# Substitutions in an antibody Fv modelled against a VOC domain-containing protein

Target, a VOC domain-containing protein: MFDHLGFGVTNLAESKAFFLNALRPLGVSVAMESPYGVGLGRGGKPSMWLHETTEVPARLHIAIAADTRAEVDAFYSAALAAGGRDNGAPGLRPHYHPNYYAAFVIGPDGHNIEAVCHKAAQDVLAGQPK

Starting Fv: VH: EVQLVESGGGLVQPGGSLRLSCAASGYTFTSGRMNWVRQAPGKGLEWVGWISLATGKTTYAADFKRRFTFSLDTSKSTAYLQMNSLRAEDTAVYYCAKIAFFLSYSPEPSFVWGQGTLVTVSS VL: DIQMTQSPSSLSASVGDRVTITCSASQDVKLWLNWYQQKPGKAPKVLIYFASSLLSGVPSRFSGSGSGTDFTLTISSLQPEDFATYYCQQLLSDVSTFGQGTKVEIK

Here is the predicted structure of the unmutated complex.
């Protein structure tokens, strides 16, 4: 339903580095960039815009969809390695629904960044299509 | 409603210094970049550099990096351009221009130019 | 640095003419390009931002197109107040650059 999300950050280079590293396991890359802002997304389509400002929003909760539970695990490890703070290790959250598998990391400016998979766990073999 | 006013231009001898001011009214410094742009008499626009209004980080065109310094006084909503070791070729009208492409409260970017201040470097 | 080259350097035109000005970048600048109008003794004024977006309050006879390295400013029907010098500026790089300008004069 969202075409894109845009918000201000206190340090554009720091936030870019965090989101790019944390979200790369989910297929996210830089779609557009200049000194005035960075557009992140999948397939070269900017879906999340960051710009530098002293007037940042109140703490946000942003959840990114993952296709597999392994992607949620990879997001968590990558986000912590990128300097994020633990806010909920990968695991089921059955109070949302039975297959809600998610991880949470606090990113720059205190935002709660989540990756969530709604699918059941699947066996994956290297090079085998599903 | 938002205005930028440059001041501090004038006549100066080669080797001299000047500090230009760019005073903002109608808003506070929060986002975007304050650009400095000059125009020598009868010539085109030349980008001098910018300073981030959010962080104070600076970037200069190569020709100015050694002699020109940008700064901000956020309490006065004022940007400064310190020019040192001035030469005759630095004679120009100097503009400040606020450029911000992303605003939380507006559907459009913000582009605000001052009127310019003349710097003349002559013996 | 990314060099911006405008063409033509000057042109003469009559009221009502369609005027086209081009700007070529030495490197890909995506859509990070502004167009400016400047009249003698005045500060530059933004017409077009992000290559093709018309700034509010700018007459609809102005339009911008292009991406990457080649950009065009078009005035569909020139008016007396449009006689001015026009500049492009790339804003992709940390070091921003202007084109050399295109002077539009009355014929």
């Amino acid at each position: 339903m969202f075409d894109h999300l845009g918000f201000g950050v206190t340090n554009l280079a720091e936030s870019k580095a965090f989101f790019l590293n944390a979200l790369r396991p989910l297929g996210v890359s830089v779609a557009m960039e200049s000194p005035y802002g960075v557009g992140l997304g999948r397939g070269g389509k900017p879906s999340m815009w960051l710009h530098e400002t002293t007037e940042v929003p109140a703490r946000l909760h942003i959840a990114i969809a993952a296709d597999t539970r392994a992607e949620v695990d990879a997001f968590y490890s990558a986000a912590l390695a990128a300097g994020g703070r633990d806010n909920g290790a990968p695991g089921l959250r059955p109070h949302y629904h039975p297959n809600y598998y998610a991880a949470f990391v606090i990113g720059p400016d205190g935002h709660n960044i989540e990756a969530v998979c709604h699918k059941a766990a699947q066996d994956v073999l290297a090079g085998q299509p599903k | 409603e938002v205005q930028l006013v440059e001041s501090g231009g004038g006549l100066v001898q080669p080797g001299g210094s000047l500090r230009l001011s760019c005073a903002a009214s109608g808003y506070t410094f929060t986002s975007g970049r304050m650009n400095w742009v000059r125009q020598a008499p009868g010539k085109g626009l030349e980008w001098v550099g910018w300073i981030s209004l959010a962080t104070g980080k600076t970037t200069y065109a190569a020709d100015f990096k050694r002699r020109f310094t940008f700064s901000l006084d956020t309490s006065k909503s004022t940007a400064y351009l310190q020019m040192n070791s001035l030469r005759a070729e630095d004679t120009a009208v100097y503009y400040c221009a606020k450029i911000a492409f992303f605003l939380s409260y507006s559907p459009e970017p913000s582009f605000v130019w001052g009127q310019g201040t003349l710097v003349t470097v002559s013996s | 640095d990314i060099q911006m080259t405008q063409s033509p350097s000057s042109l003469s035109a009559s009221v009502g003419d369609r005027v086209t000005i081009t700007c070529s970048a030495s490197q890909d600048v995506k859509l990070w390009l502004n167009w400016y109008q400047q009249k003698p003794g005045k500060a530059p004024k933004v017409l077009i931002y992000f290559a093709s977006s018309l700034l509010s309050g700018v007459p609809s006879r102005f339009s911008g197109s292009g991406s990457g390295t080649d950009f065009t400013l078009t005035i569909s029907s020139l008016q007396p107040e449009d006689f001015a010098t026009y500049y492009c500026q790339q804003l992709l790089s940390d070091v921003s650059t202007f084109g050399q300008g295109t002077k539009v004069e009355i014929k």

Heavy- and light-chain residues carry the prefixes H: and L:, and target residues carry none. Numbering is sequential along each chain.

The site comprises strand residues M32, E33, S34, G37, W49, H51 and E52, and loop residues T10, P35, Y36, T53, T54 and E55. Initially, CDR-H1 and CDR-H2 meet P35, Y36 and the stretch from E52 to E55. CDR-H3 reaches Y36, G37, W49 and H51, while the light chain lies against M32, S34 and Y36. All structures and binding outcomes here are computed, not measured.

## 1. L:K30->S

L:K30->S in CDR-L1 is predicted to improve binding. The lysine has no stable target contact, and the serine only grazes M32, while L:L92 loses its packing against S34. These contacts do not explain the gain. The variant becomes the working design.

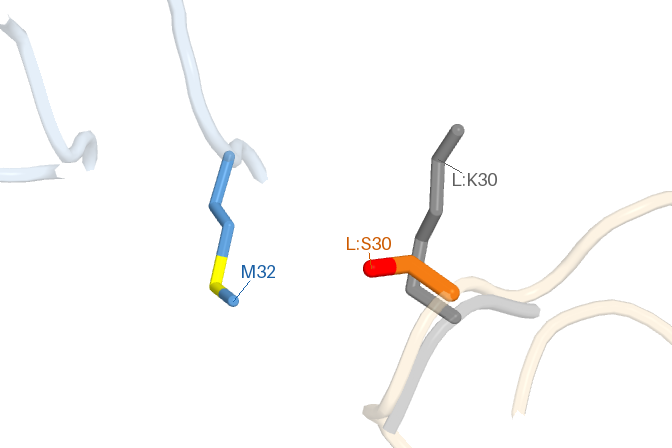
L:K30->S beside M32, with the old side chain gray, the new one orange and the target blue. Each close-up shows one of several predicted models, with close polar atoms joined by dashes; the text counts only contacts that most of the models share.

## 2. H:I99->T and H:F102->L

Predicted affinity decreases sharply with H:I99->T and H:F102->L in CDR-H3. Both original residues pack against Y36, and H:F102 also covers G37, W49 and H51. The variant cannot be placed reliably, so its contacts are unknown. Smaller side chains may leave this aromatic patch poorly covered, but their separate effects are unresolved. Neither is kept.

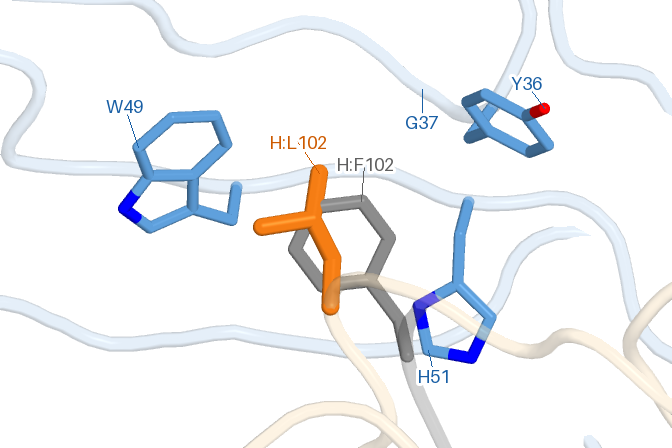
H:F102->L with Y36, G37, W49 and H51.

## 3. H:R33->L

H:R33->L in CDR-H1 gives a better predicted binder. Arginine packs against P35 and Y36 and hydrogen-bonds to the P35 backbone; leucine retains the packing without the bond. A nonpolar side chain plausibly suits these two rings because it avoids the cost of partly burying a charge. Leucine is carried forward.

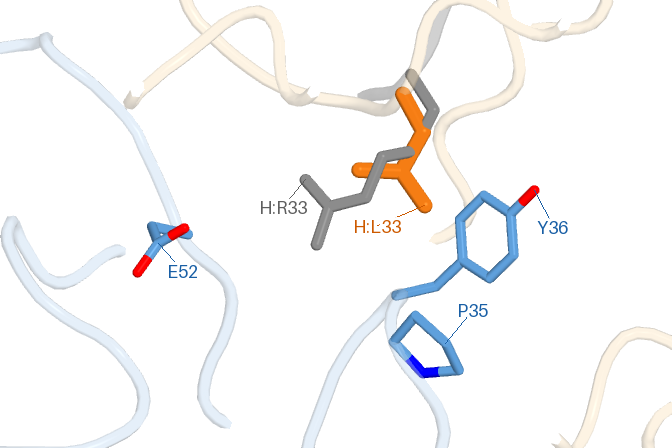
H:R33->L with P35, Y36 and E52.

## 4. L:L55->Q

L:L55->Q in CDR-L2 is predicted to be tolerated. Neither leucine nor the more polar glutamine engages the target consistently, which fits the lack of effect. The working design keeps leucine.

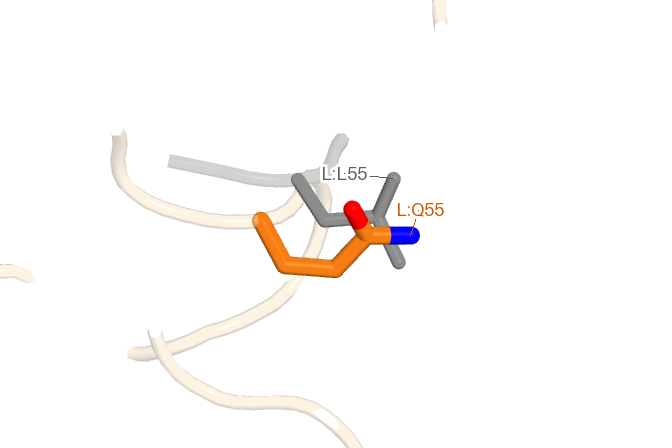
L:L55->Q, with no target residue near enough to show.

## 5. H:L103->F

With H:L103->F, predicted affinity is essentially unchanged. Although this CDR-H3 position adjoins H:F102, neither side chain holds a target contact, so the added ring appears to find no partner. The substitution is not adopted.

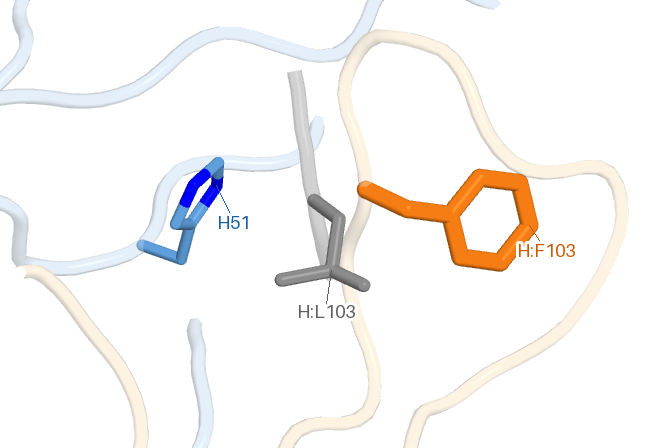
H:L103->F with H51.

## 6. H:F101->Y

H:F101->Y yields a comparable predicted binder. Both rings pack against Y36, suggesting that this CDR-H3 contact accommodates an added hydroxyl. The neighbouring H:F102 gains a backbone hydrogen bond to H51, without evident benefit. Phenylalanine stays.

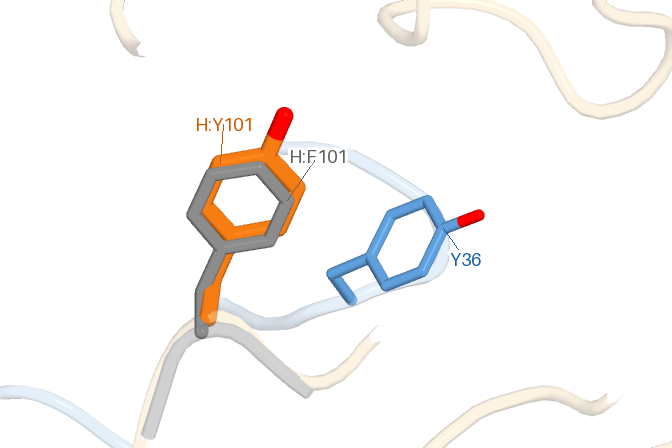
H:F101->Y with Y36.

## 7. H:S52->N and L:L92->S

Together, H:S52->N and L:L92->S are predicted to be advantageous. In CDR-H2, serine only brushes E52, whereas the longer asparagine hydrogen-bonds to it. In CDR-L3, leucine and serine both make marginal contact with E33, S34 and P35. Elsewhere, L:W32 gains packing against W49.

An amide donor suits an acidic partner and may account for the gain, but neither substitution is tested alone. Both enter the working design.

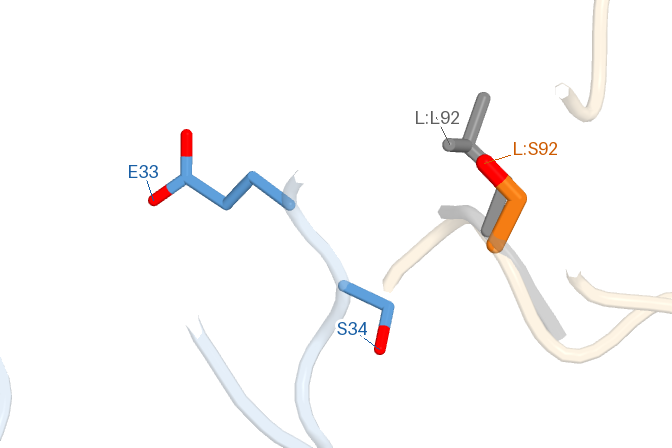
L:L92->S with E33 and S34.

## 8. H:N35->L and H:F102->Y

The variant carrying H:N35->L and H:F102->Y is predicted to bind far worse. In the working design, H:N35 in CDR-H1 hydrogen-bonds to Y36, and H:F102 lies against Y36, G37, W49 and H51. No dependable bound arrangement emerges for the variant. A leucine side chain cannot form that bond, and the tyrosine hydroxyl may fit poorly; either could contribute. Both are discarded.

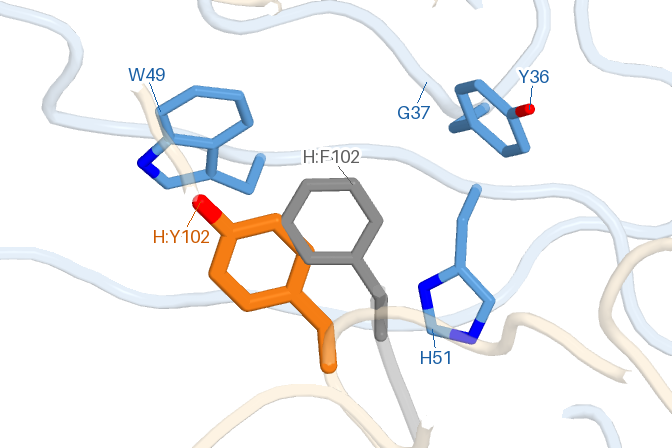
H:F102->Y with Y36, G37, W49 and H51.

## 9. H:I99->V

H:I99->V leaves predicted binding about the same. Valine is one carbon smaller but remains branched and nonpolar, and it preserves the packing against Y36. The extra carbon thus seems dispensable, although the working design retains isoleucine.

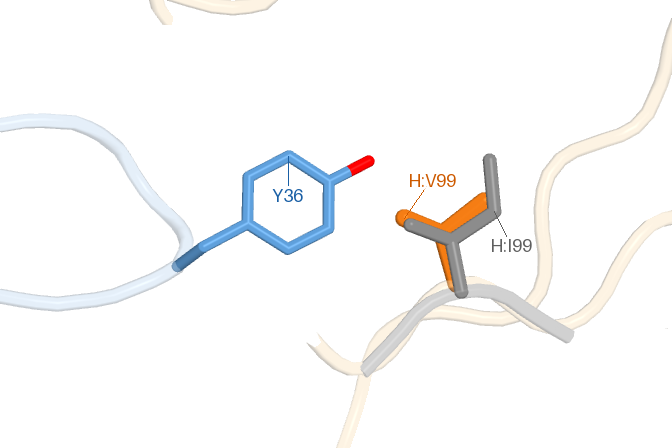
H:I99->V with Y36.

## 10. H:S104->P

H:S104->P in CDR-H3 is predicted to be neutral. Serine lightly touches H51, while proline makes no persistent contact. Losing that touch and restricting the backbone have little net effect here, and the variant is set aside.

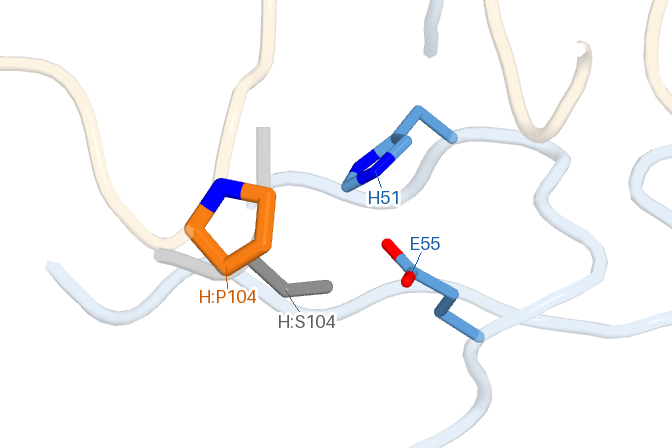
H:S104->P with H51 and E55.

## 11. H:I99->V, H:A100->V and H:Y105->D

Predicted affinity holds steady when H:I99->V, H:A100->V and H:Y105->D are combined in CDR-H3. H:V99 maintains the packing against Y36, and neither H:A100 nor H:V100 has a regular target partner. The faint contact between H:Y105 and E55 disappears with aspartate. The main packing appears undisturbed, and the working design is unchanged.

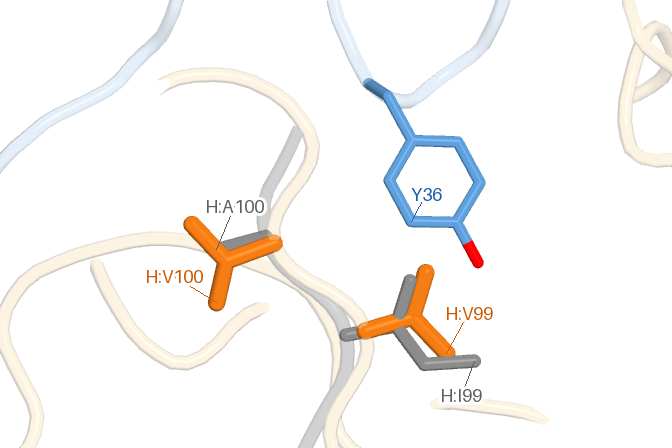
H:I99->V and H:A100->V with Y36.

## 12. H:T55->K and L:L91->W

The pair H:T55->K and L:L91->W is predicted to be severely damaging. In CDR-H2, threonine only skims T10 and E52, whereas lysine hydrogen-bonds to the T10 backbone, packs against E52 and forms a salt bridge with it. In CDR-L3, tryptophan contacts Y36 as leucine does, but L:W32 loses its own packing there.

The bulky indole may displace L:W32 and outweigh the new polar contacts, though the two substitutions are not separated. Neither is retained.

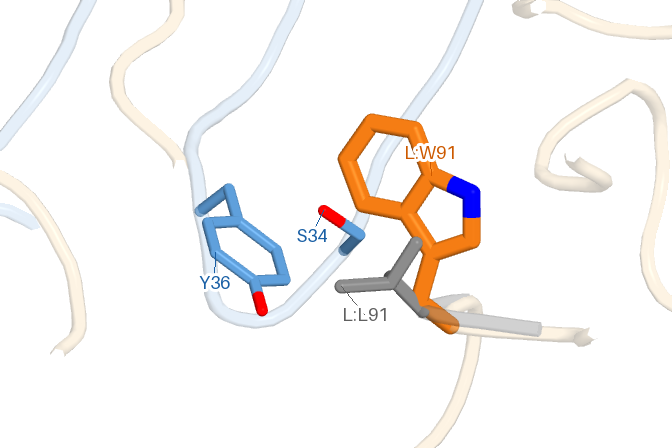
L:L91->W with S34 and Y36.

## 13. H:F29->Q, H:L33->Y and H:F102->Y

Combining H:F29->Q, H:L33->Y and H:F102->Y produces a much poorer predicted binder. Glutamine loses the slight contact of H:F29, in CDR-H1, with T54. H:Y33 keeps the packing against P35 and Y36 and adds a hydrogen bond to the P35 backbone. H:Y102 retains H51 but loses Y36, G37 and W49. Meanwhile, H:W50 gains packing against Y36, and H:N35 loses its hydrogen bond to that residue.

Disruption around Y36 is a plausible cause, consistent with variant 8, but no single substitution can be blamed. All three are dropped.

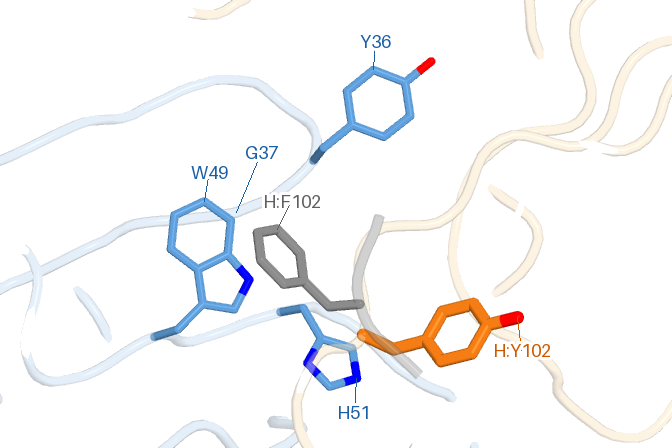
H:F102->Y with Y36, G37, W49 and H51.

## 14. H:A100->V

On its own, H:A100->V is predicted to be tolerated. Neither alanine nor valine contacts the target steadily, so the added nonpolar bulk appears to offer the interface nothing directly. The working design stays as it is.

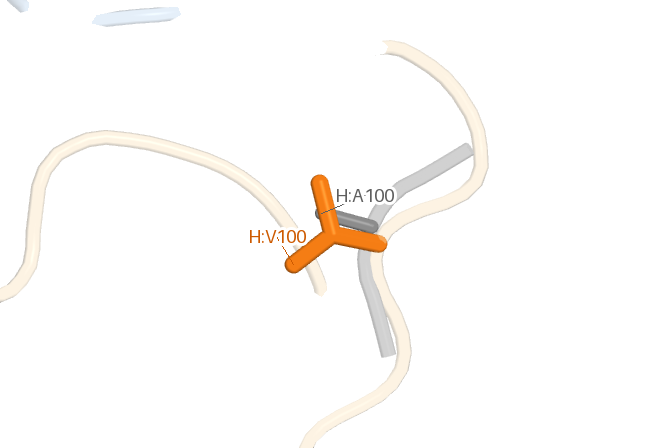
H:A100->V, with no target residue near enough to show.

## 15. H:S31->Q

H:S31->Q in CDR-H1 makes little difference to predicted affinity. Serine packs against T53; glutamine keeps that contact and reaches H51, adding packing and a hydrogen bond. The cost of ordering and desolvating a longer polar side chain may offset these additions. Serine is retained.

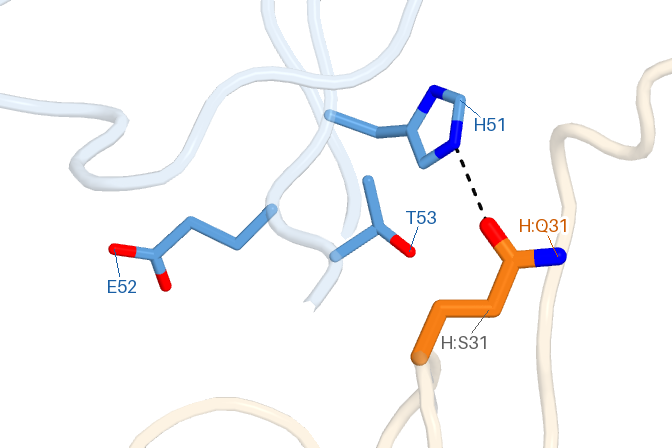
H:S31->Q with H51, E52 and T53.

## 16. H:A100->V, H:S104->P and H:Y105->D

Predicted affinity increases with H:A100->V, H:S104->P and H:Y105->D together. None of the new residues has a stable target contact. The light touches of H:S104 on H51 and H:Y105 on E55 vanish, and H:F102 no longer packs against G37, so the contacts do not explain the gain.

The valine and proline are each neutral alone, and the aspartate also occurs in the neutral variant 11. A joint effect on CDR-H3 shape is therefore possible. All three are adopted.

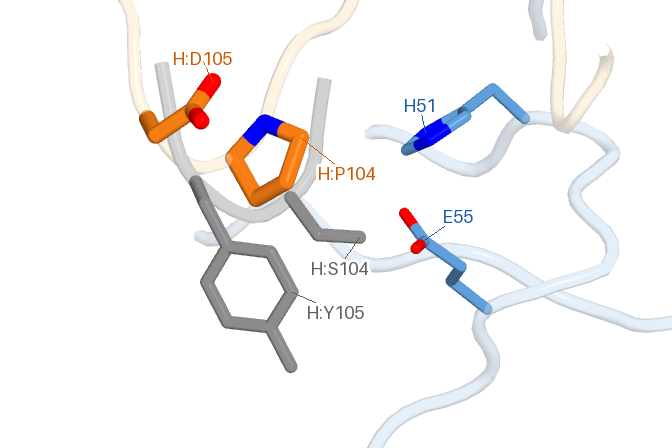
H:S104->P and H:Y105->D with H51 and E55.

## Final design

Variant 16 is the best design overall: VH: EVQLVESGGGLVQPGGSLRLSCAASGYTFTSGLMNWVRQAPGKGLEWVGWINLATGKTTYAADFKRRFTFSLDTSKSTAYLQMNSLRAEDTAVYYCAKIVFFLPDSPEPSFVWGQGTLVTVSS VL: DIQMTQSPSSLSASVGDRVTITCSASQDVSLWLNWYQQKPGKAPKVLIYFASSLLSGVPSRFSGSGSGTDFTLTISSLQPEDFATYYCQQLSSDVSTFGQGTKVEIK

It carries L:K30->S, L:L92->S, H:R33->L, H:S52->N, H:A100->V, H:S104->P and H:Y105->D. It is predicted to bind far better than the starting Fv, and its interface is modelled with confidence.

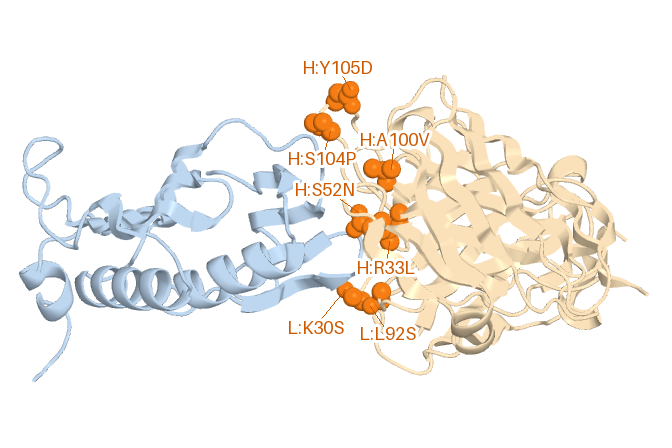
The final complex, with the target pale blue, the binder pale orange and side chains that differ from the start as orange spheres.

## What the target wants from a binder

The predictions favor a largely nonpolar enclosure for Y36, formed by H:L33, H:I99, H:F101, H:F102, L:W32 and L:L91, with a hydrogen bond from H:N35. Leucine is preferred to arginine at H:33, while valine at H:99 and tyrosine at H:101 are tolerated. H:F102 extends the aromatic packing to W49 and H51, and H:W50 covers P35. L:L31, L:W32 and L:F50 meet M32, with both aromatics reaching W49 and L:W32 hydrogen-bonding to the E33 backbone.

Along E52 to E55, the favored design combines small residues with hydrogen bonding. The H:T30 backbone bonds to T53 and T54, H:S31 and H:A54 pack against T53, and H:N52 bonds to E52. The predicted benefit of H:N52 is seen only alongside L:S92. Peripheral positions also matter: serine is favored over lysine at L:30, and H:V100, H:P104 and H:D105 are favored as a set.

The predictions argue against replacing H:F102 with leucine or tyrosine, removing the H:N35 hydrogen bond or enlarging L:L91 to tryptophan, although each warning rests on combined substitutions. Extra hydrogen bonds or a salt bridge do not reliably improve predicted binding, and every large loss involves changes to residues that contact Y36.